Designing a minibinder for a bacterial GNAT family N-acetyltransferase

The target was a bacterial N-acetyltransferase of the GNAT family.

Target sequence: MDVRTIGVDDLDLICQHREAMFQEAGFAPGTLRTMTDHFRAWLRPRLADGSYFGFLLTDAGRPVAGIGLMLVDWPPHPAHPTQDRRGYVLNVYVAPTRRRRGLAQQLMALAEAEFARRGVEFAVLHATEAGRPLYQRSGWNQTSEMSKVIAPPAQ

Starting binder sequence: SVDLGKVMKLAQKFARENSDKSEKEFEAALKAQLEKFRKEFEKLAKNPTKEFRQDAAAFLVGFRAFSSDEYHRLQAER

Backbone model:
Amino acid sequence: MDVRTIGVDDLDLICQHREAMFQEAGFAPGTLRTMTDHFRAWLRPRLADGSYFGFLLTDAGRPVAGIGLMLVDWPPHPAHPTQDRRGYVLNVYVAPTRRRRGLAQQLMALAEAEFARRGVEFAVLHATEAGRPLYQRSGWNQTSEMSKVIAPPAQ
Amino acid sequence: SVDLGKVMKLAQKFARENSDKSEKEFEAALKAQLEKFRKEFEKLAKNPTKEFRQDAAAFLVGFRAFSSDEYHRLQAER
């Protein structure tokens, strides 16, 4: 299993990973098609300028798992009192036939090392229900974040 | 710059070489190994550049995480 940094040519693959992750989490196909169209447009410039970064794991050159990373603007906080940013992890995906082999854990360790390289002191993610045990075993802590729908998506 | 794929392979080798240790003994061996790496980095650069500091941080954090993950994976296979 080899490690490869994501690049501009990975746009479609990242979109596929994100959509597959949400499909497995039970979101409706129509909602996902709308999301993916907008996400592709959002992602393209961020791959180009590197503000969306991350890794793929490859088997004989074929991507089998991936992770996305960002730095997000955030006011100084007790978890990072001198920094106006924190790390954010998204789009963690492992091909169904390759699961339960430690690949997601390898991706999380890559994320931690890359954030350390960039001097990031604190990182967050939003776990799917299926992913929560993995993140907890990898040392991620559940927080008190609350969410509310303010305006339902348009029909 | 640091190649995290190579760091991962190096750390996994370390975990395999120490797989017979208890978790407490493994953590002690890992801590000692990280300290050896830290001292080597200090020897290589008394006044390190920002890039060198960033690469050293990635190496140390990565080595620890990859080693610990592999050790626990190997224990689960027993």

Every structure and effect described here is a computational prediction, and none has been checked by experiment.

The first step made two replacements in the binder's third helix, Gln54Ile and Ala58Glu. Modeling suggested that the binder lost much of its affinity for the target. Both original residues had rested against the target's Arg117, and the variant could no longer be placed on the target with confidence. A glutamate might seem a natural partner for an arginine, but it needs far more room than an alanine, while isoleucine gives up the flexible, polar side chain of glutamine. Either change could have been responsible. The starting design remained the reference, the best design so far and the one on which the next step was built.

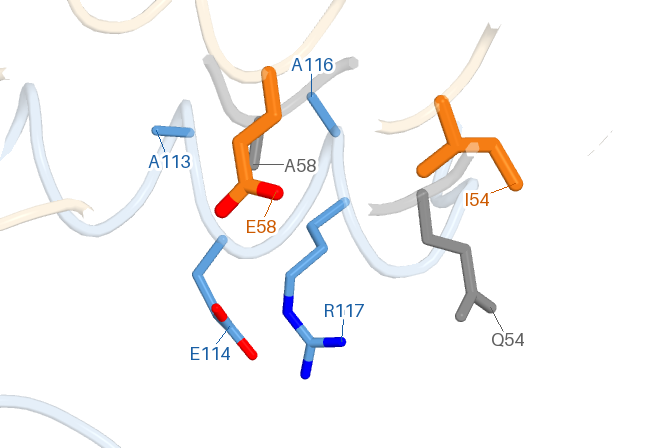
Ala58Glu and Gln54Ile near the target's Ala113, Glu114, Ala116 and Arg117, with old side chains in gray, new ones in orange and target residues in blue. Here and below, any dashes link polar atoms that lie close in one sampled model; only those that persist from model to model count as bonds in the text.

Computationally, the binder carrying Lys9Tyr, in the first helix, bound unfavorably compared with the reference. Lys9 had formed a salt bridge with the target's Asp2, whereas the tyrosine found no lasting partner. An uncharged ring cannot complement a carboxylate as lysine does, so the missing charge pair was the likely cost. Lys9 stayed.

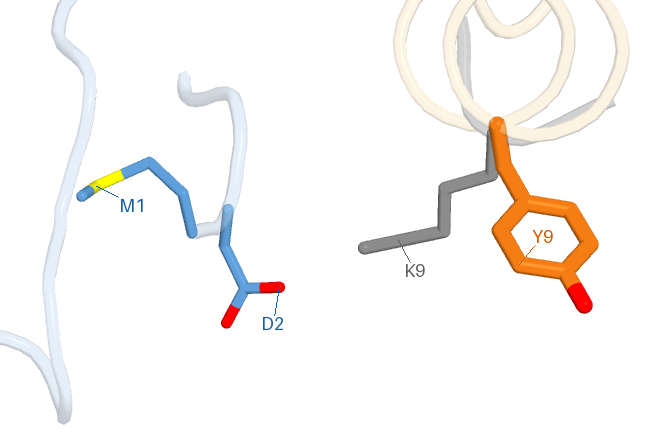
Lys9Tyr beside the target's Met1 and Asp2.

Next door, Met8Ser was expected to weaken binding greatly. The long, greasy methionine had lain against the target's Val3, Gln106 and Leu110, while the short, polar serine only grazed Gln106. The salt bridge from the binder's Lys9 to Asp2 disappeared too, which suggested that Met8 both covered a hydrophobic patch and held its neighbor in position. The replacement was dropped.

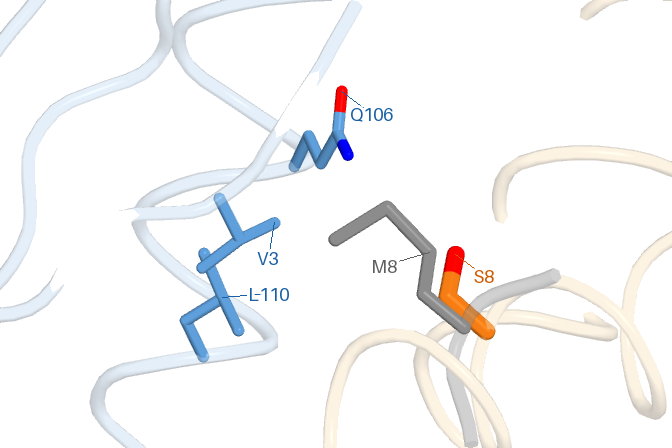
Met8Ser with the target's Val3, Gln106 and Leu110.

Upon Lys9Gly and Phe66Ile together, the modeled binder lost affinity. Glycine had no side chain to offer the target's Asp2, so the salt bridge was gone again. In the third helix, Phe66 had covered the target's Ala109 and Leu110, and the smaller isoleucine kept only Ala109. The result agreed with the earlier cost of removing Lys9, although this step could not apportion the loss. Neither replacement was kept.

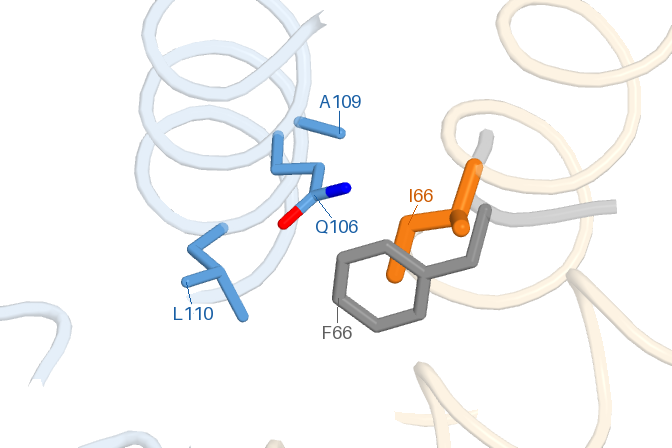
Phe66Ile with the target's Gln106, Ala109 and Leu110.

With Val61Gln, the binder's predicted binding compared very unfavorably with the reference. Val61, in the third helix, had nestled against Glu112, Ala113 and Ala116 on a helix of the target, and with glutamine there no reliable complex emerged. Alanines make a low, nonpolar surface that lets another helix come close, and a longer side chain with a polar tip probably fitted it poorly. The valine was retained.

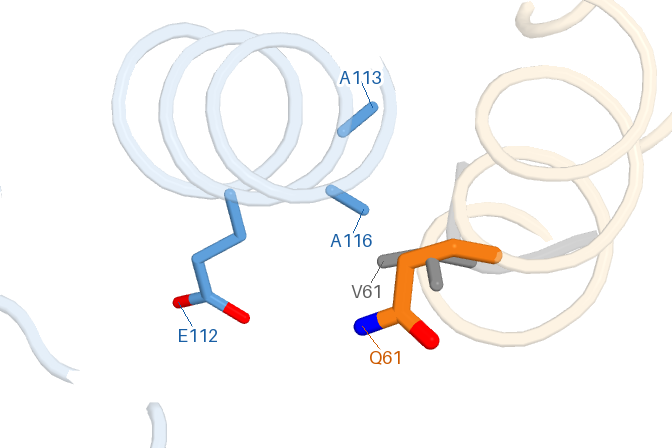
Val61Gln facing the target's Glu112, Ala113 and Ala116.

The combination of Ala58His and Val61Tyr was expected to weaken binding severely. It put rings where the binder's small alanine had met the target's Arg117 and its valine had met Glu112, Ala113 and Ala116. The variant had no dependable binding position. Crowding between the helices was a plausible cause, though it could not be pinned on either ring, and both were discarded.

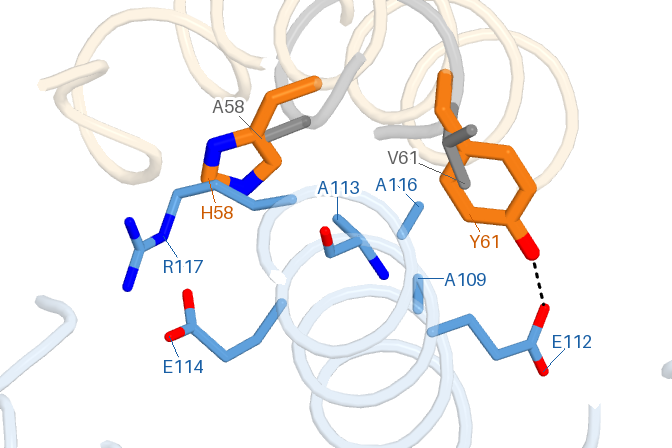
Val61Tyr and Ala58His along the target's Ala109, Glu112, Ala113, Glu114, Ala116 and Arg117.

Modeling suggested that Ala58Asp, on its own, cost the binder a large part of its affinity. The alanine's contact with the target's Arg117 gave way to an uncertain pose, with no salt bridge to be credited. Opposite charges help only when geometry lets them meet, and a carboxylate wedged between helices pays heavily for shedding its water. Aspartate is also a poorer helix former than alanine. Like the earlier variants here, this one suggested that position 58 needed to stay small, and the reference stood.

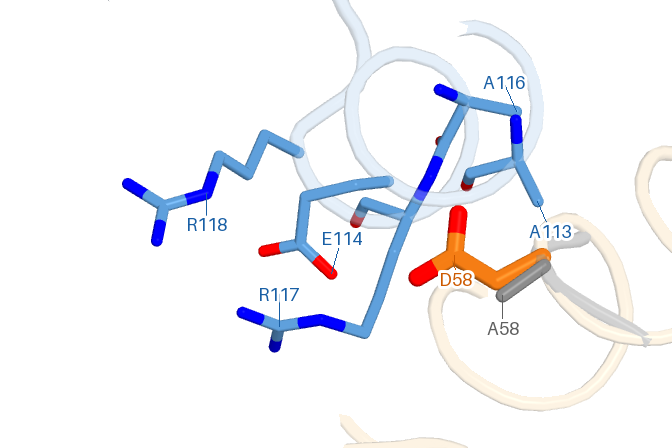
Ala58Asp, laid onto the earlier design's pose, with the target's Ala113, Glu114, Ala116, Arg117 and Arg118.

Computationally, the binder carrying Ala58Glu and Val61Ile bound far less favorably than the reference. The original contacts with the target's Arg117 and the surface around Ala113 were not replaced by any trustworthy arrangement. Isoleucine is just one carbon larger than valine, but it arrived with a glutamate that had already featured in a large loss, so little could be learned about it here. The pair was set aside.

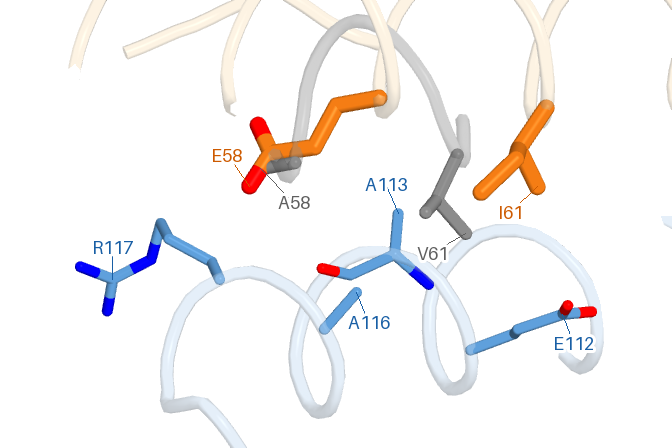
Val61Ile and Ala58Glu with the target's Glu112, Ala113, Ala116 and Arg117.

Val61Leu alone was expected to weaken binding sharply. The leucine still met the target's Glu112 and Ala113 but not Ala116, and contacts shifted across the interface. The binder's Leu4 left Phe55 and Leu110 and picked up Glu114, and its Ala65 came away from Ala109. New contacts from the binder's Val2 to Arg117 and Gln54 to Gly119 did not make up for this. Apparently even a modestly longer hydrophobic side chain pushed the binder out of its seat, so shape mattered as well as greasiness. Val61 stayed.

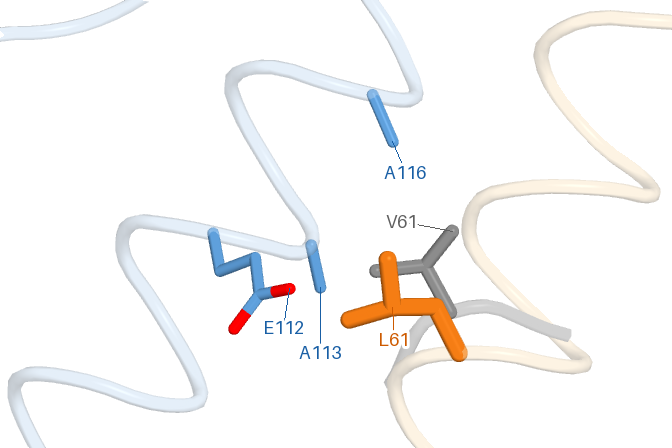
Val61Leu against the target's Glu112, Ala113 and Ala116.

Upon Asp69Leu, farther along the third helix, the binder retained about the same predicted affinity. The aspartate had only brushed the target's Gln105 and Ala109, while the leucine settled against Gln105 and Gln106. There was evidently room for it, but a hydrocarbon cannot hydrogen bond with glutamine amides, which may explain why closer contact brought no clear gain. The reference was unchanged.

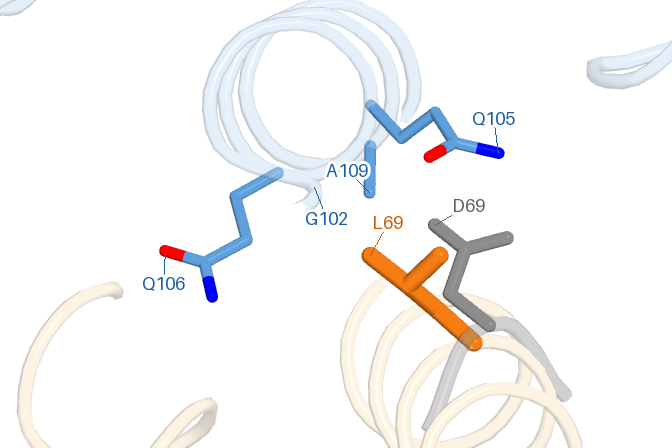
Asp69Leu near the target's Gly102, Gln105, Gln106 and Ala109.

In the model, the binder carrying Phe66Ile and Arg73Lys bound comparably to the reference. Ile66 made only light contact with the target's Ala109 and Leu110, where the phenylalanine had sat firmly. Lys73, in the same helix, donated a hydrogen bond to the backbone of the target's Arg101, a loop residue that Arg73 had hardly reached. A gain may have offset a loss, or both may have mattered little. The pair was not carried forward.

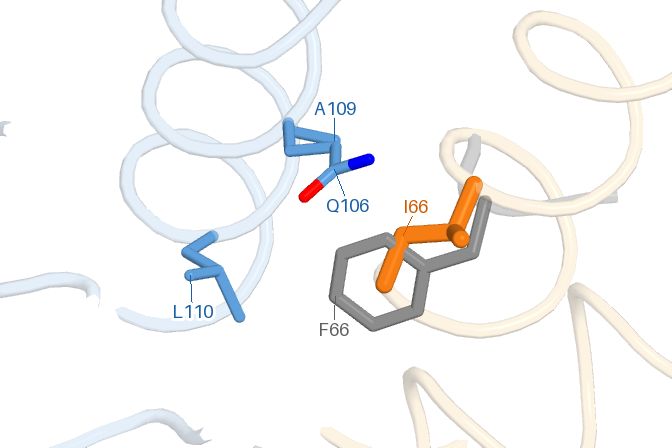
Phe66Ile beside the target's Gln106, Ala109 and Leu110.

Gln12Leu, in the first helix, was expected to improve binding. Its own contacts did not explain why, since glutamine and leucine alike only skimmed the target's Gln106. The differences appeared on the third helix, where the binder's Phe66 now leaned on Gln106 and its Asp69 on Gln105. Leucine favors helices and may have steadied the binder's fold, bringing those residues closer. This design became the reference.

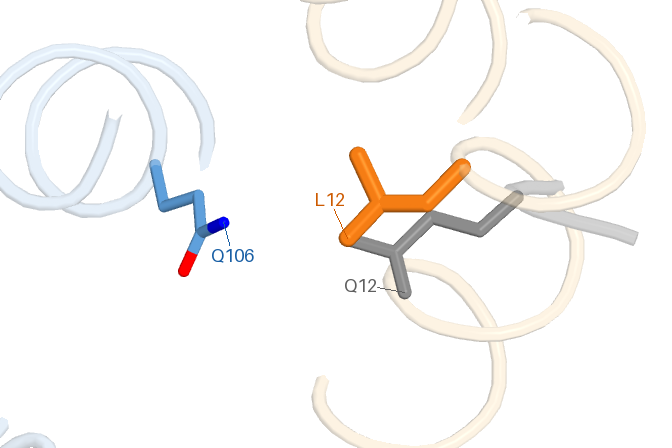
Gln12Leu next to the target's Gln106.

Modeling suggested that, upon Ala65Leu and Arg73Tyr, the binder lost a great deal of affinity. Its Ala65 had sat against the target's Ala109, and its Arg73 had been in loose contact with Arg101, Gly102 and Gln105. The variant gave no convincing complex, leaving no new contacts from which to tell whether the leucine, the tyrosine or their combination was at fault. Neither was adopted.

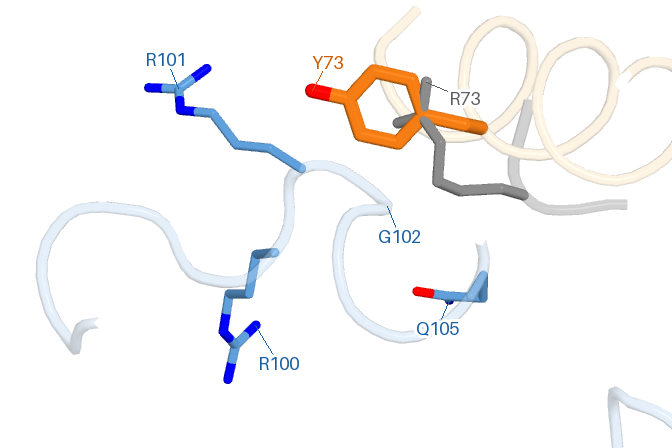
Arg73Tyr near the target's Arg100, Arg101, Gly102 and Gln105.

Computationally, the binder carrying Leu4Trp and Val61Ile compared very poorly with the reference. Leu4, in the first helix, had fitted among the target's Phe55, Leu110 and Ala113, and Val61 lay against Glu112 and Ala116. After the replacements, the binder's position could not be established. Tryptophan may have been too bulky for the leucine's niche, but isoleucine also enlarged a position that had already proved sensitive. Both original residues stayed.

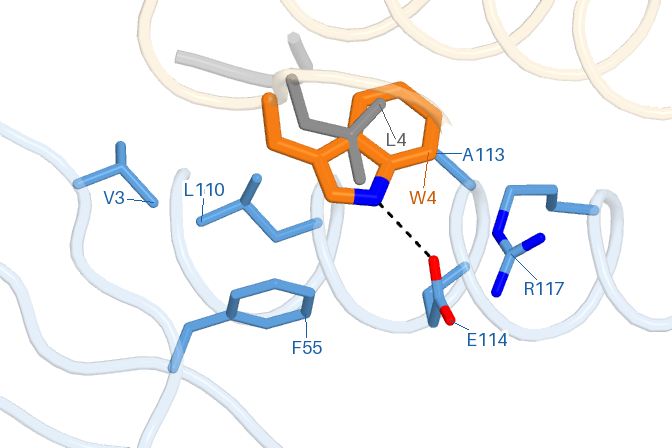
Leu4Trp among the target's Val3, Phe55, Leu110, Ala113, Glu114 and Arg117.

Val61Leu together with Ala65Gly was expected to weaken binding drastically. The contacts of the binder's Val61 with the target's Glu112 and Ala116, and of its Ala65 with Ala109, gave way to an unresolved pose. Leucine at 61 had already been costly alone, and trimming the residue a turn away did not rescue it. Glycine may have added trouble by removing a methyl group and loosening the helix. The reference held.

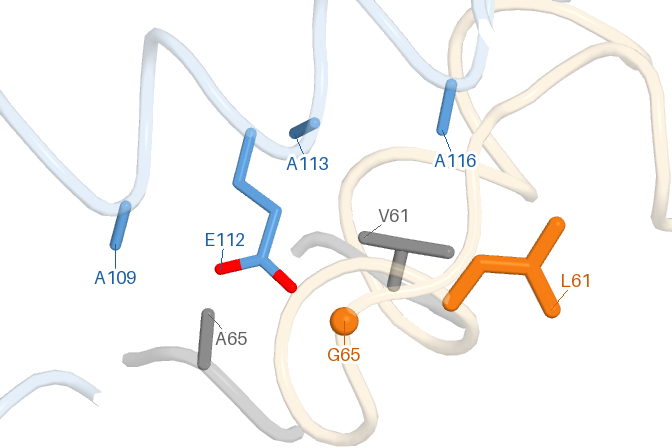
Val61Leu and Ala65Gly, laid onto the earlier design's pose, with the target's Ala109, Glu112, Ala113 and Ala116.

With Val2Gly and Asp69Asn, modeling suggested that the binder gained affinity. Val2, in the loop at the start of the binder, had made glancing contact with the target's Arg117, and the glycine made no steady contact. Asp69 had simply rested on the target's Gln105. Asn69 lay against both Gln105 and Gln106 and formed hydrogen bonds to the backbone of the former and to the latter, although the binder's Phe66 drew back from Gln106. Unlike a charged aspartate or the leucine tried earlier, an amide can both donate and accept hydrogen bonds. That made asparagine the likelier source of the gain, though it was never tested alone. Both replacements entered the reference.

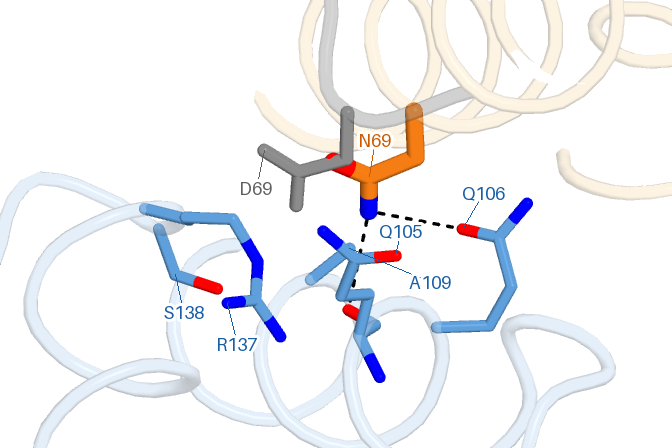
Asp69Asn with the target's Gln105, Gln106, Ala109, Arg137 and Ser138.

Computationally, the binder carrying Ala57Lys and Ala65Leu, both in the third helix, bound favorably compared with the reference. Ala57 had scarcely reached the target's Ala116, whereas the long lysine lay against it. Leu65 kept the contact with Ala109 and extended to Glu112, which the binder's Val61 no longer touched. Both longer side chains seemed to cover more of the target helix, but their shares of the gain could not be separated. The earlier loss with Ala65Leu therefore probably reflected Arg73Tyr or the different surrounding sequence. Both replacements were kept.

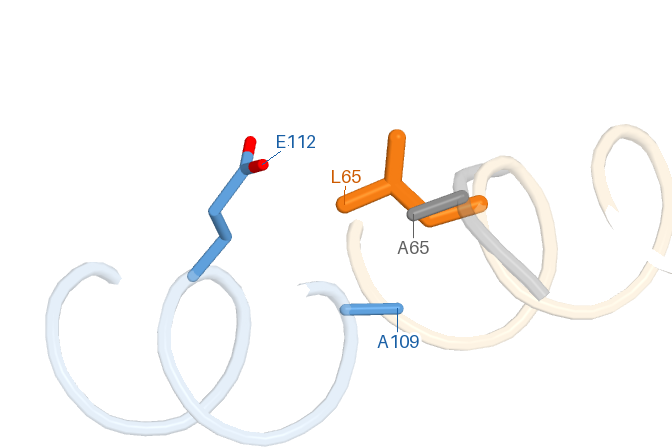
Ala65Leu against the target's Ala109 and Glu112.

This last design was the best overall, with a confidently modeled interface and much better predicted binding than the start. It carried Val2Gly, Gln12Leu, Ala57Lys, Ala65Leu and Asp69Asn.

Final binder sequence: SGDLGKVMKLALKFARENSDKSEKEFEAALKAQLEKFRKEFEKLAKNPTKEFRQDAKAFLVGFRLFSSNEYHRLQAER

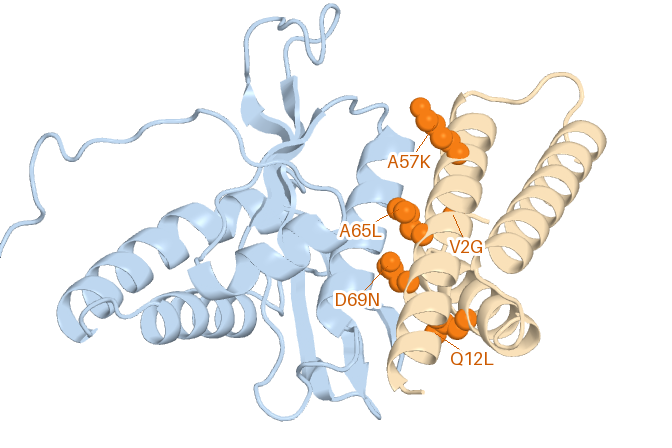
The whole final complex, with the target in pale blue, the binder in pale orange and side chains that differ from the start as orange spheres.

Taken together, the predictions favored a binder that fitted closely along the target helix running from Gln105 to Arg117. From the binder's first helix, that meant medium-sized hydrophobic side chains, with Leu4 against Phe55, Leu110, Ala113 and Glu114, and Met8 against Val3, Gln106 and Leu110. It also meant a positive charge at 9 to pair with the target's Asp2, and leucine at 12, whose benefit seemed indirect.

On the third helix, the predictions favored small residues at the closest approach: Ala58 against the target's Arg117, and Val61 against Ala113 and Ala116. In the final model, Arg117 was also engaged by the binder's Gln54, by a salt bridge from Asp55 and by a backbone hydrogen bond with Gly2. Longer side chains suited the flanks, with Lys57 on Ala116 and Leu65 on Ala109 and Glu112. Phe66 covered Ala109 and Leu110, though it was not shown to be essential, and the amide of Asn69 supplied hydrogen bonds to the target's Gln105 and Gln106.

The changes to avoid, by these predictions, were shrinking Met8 to a small polar residue, removing the charge of Lys9, putting an acid at 58 to chase the target's arginine, and enlarging Ala58 or Val61. Tryptophan at 4, glycine at 65 and tyrosine at 73 were also suspect, although each was seen only alongside another replacement.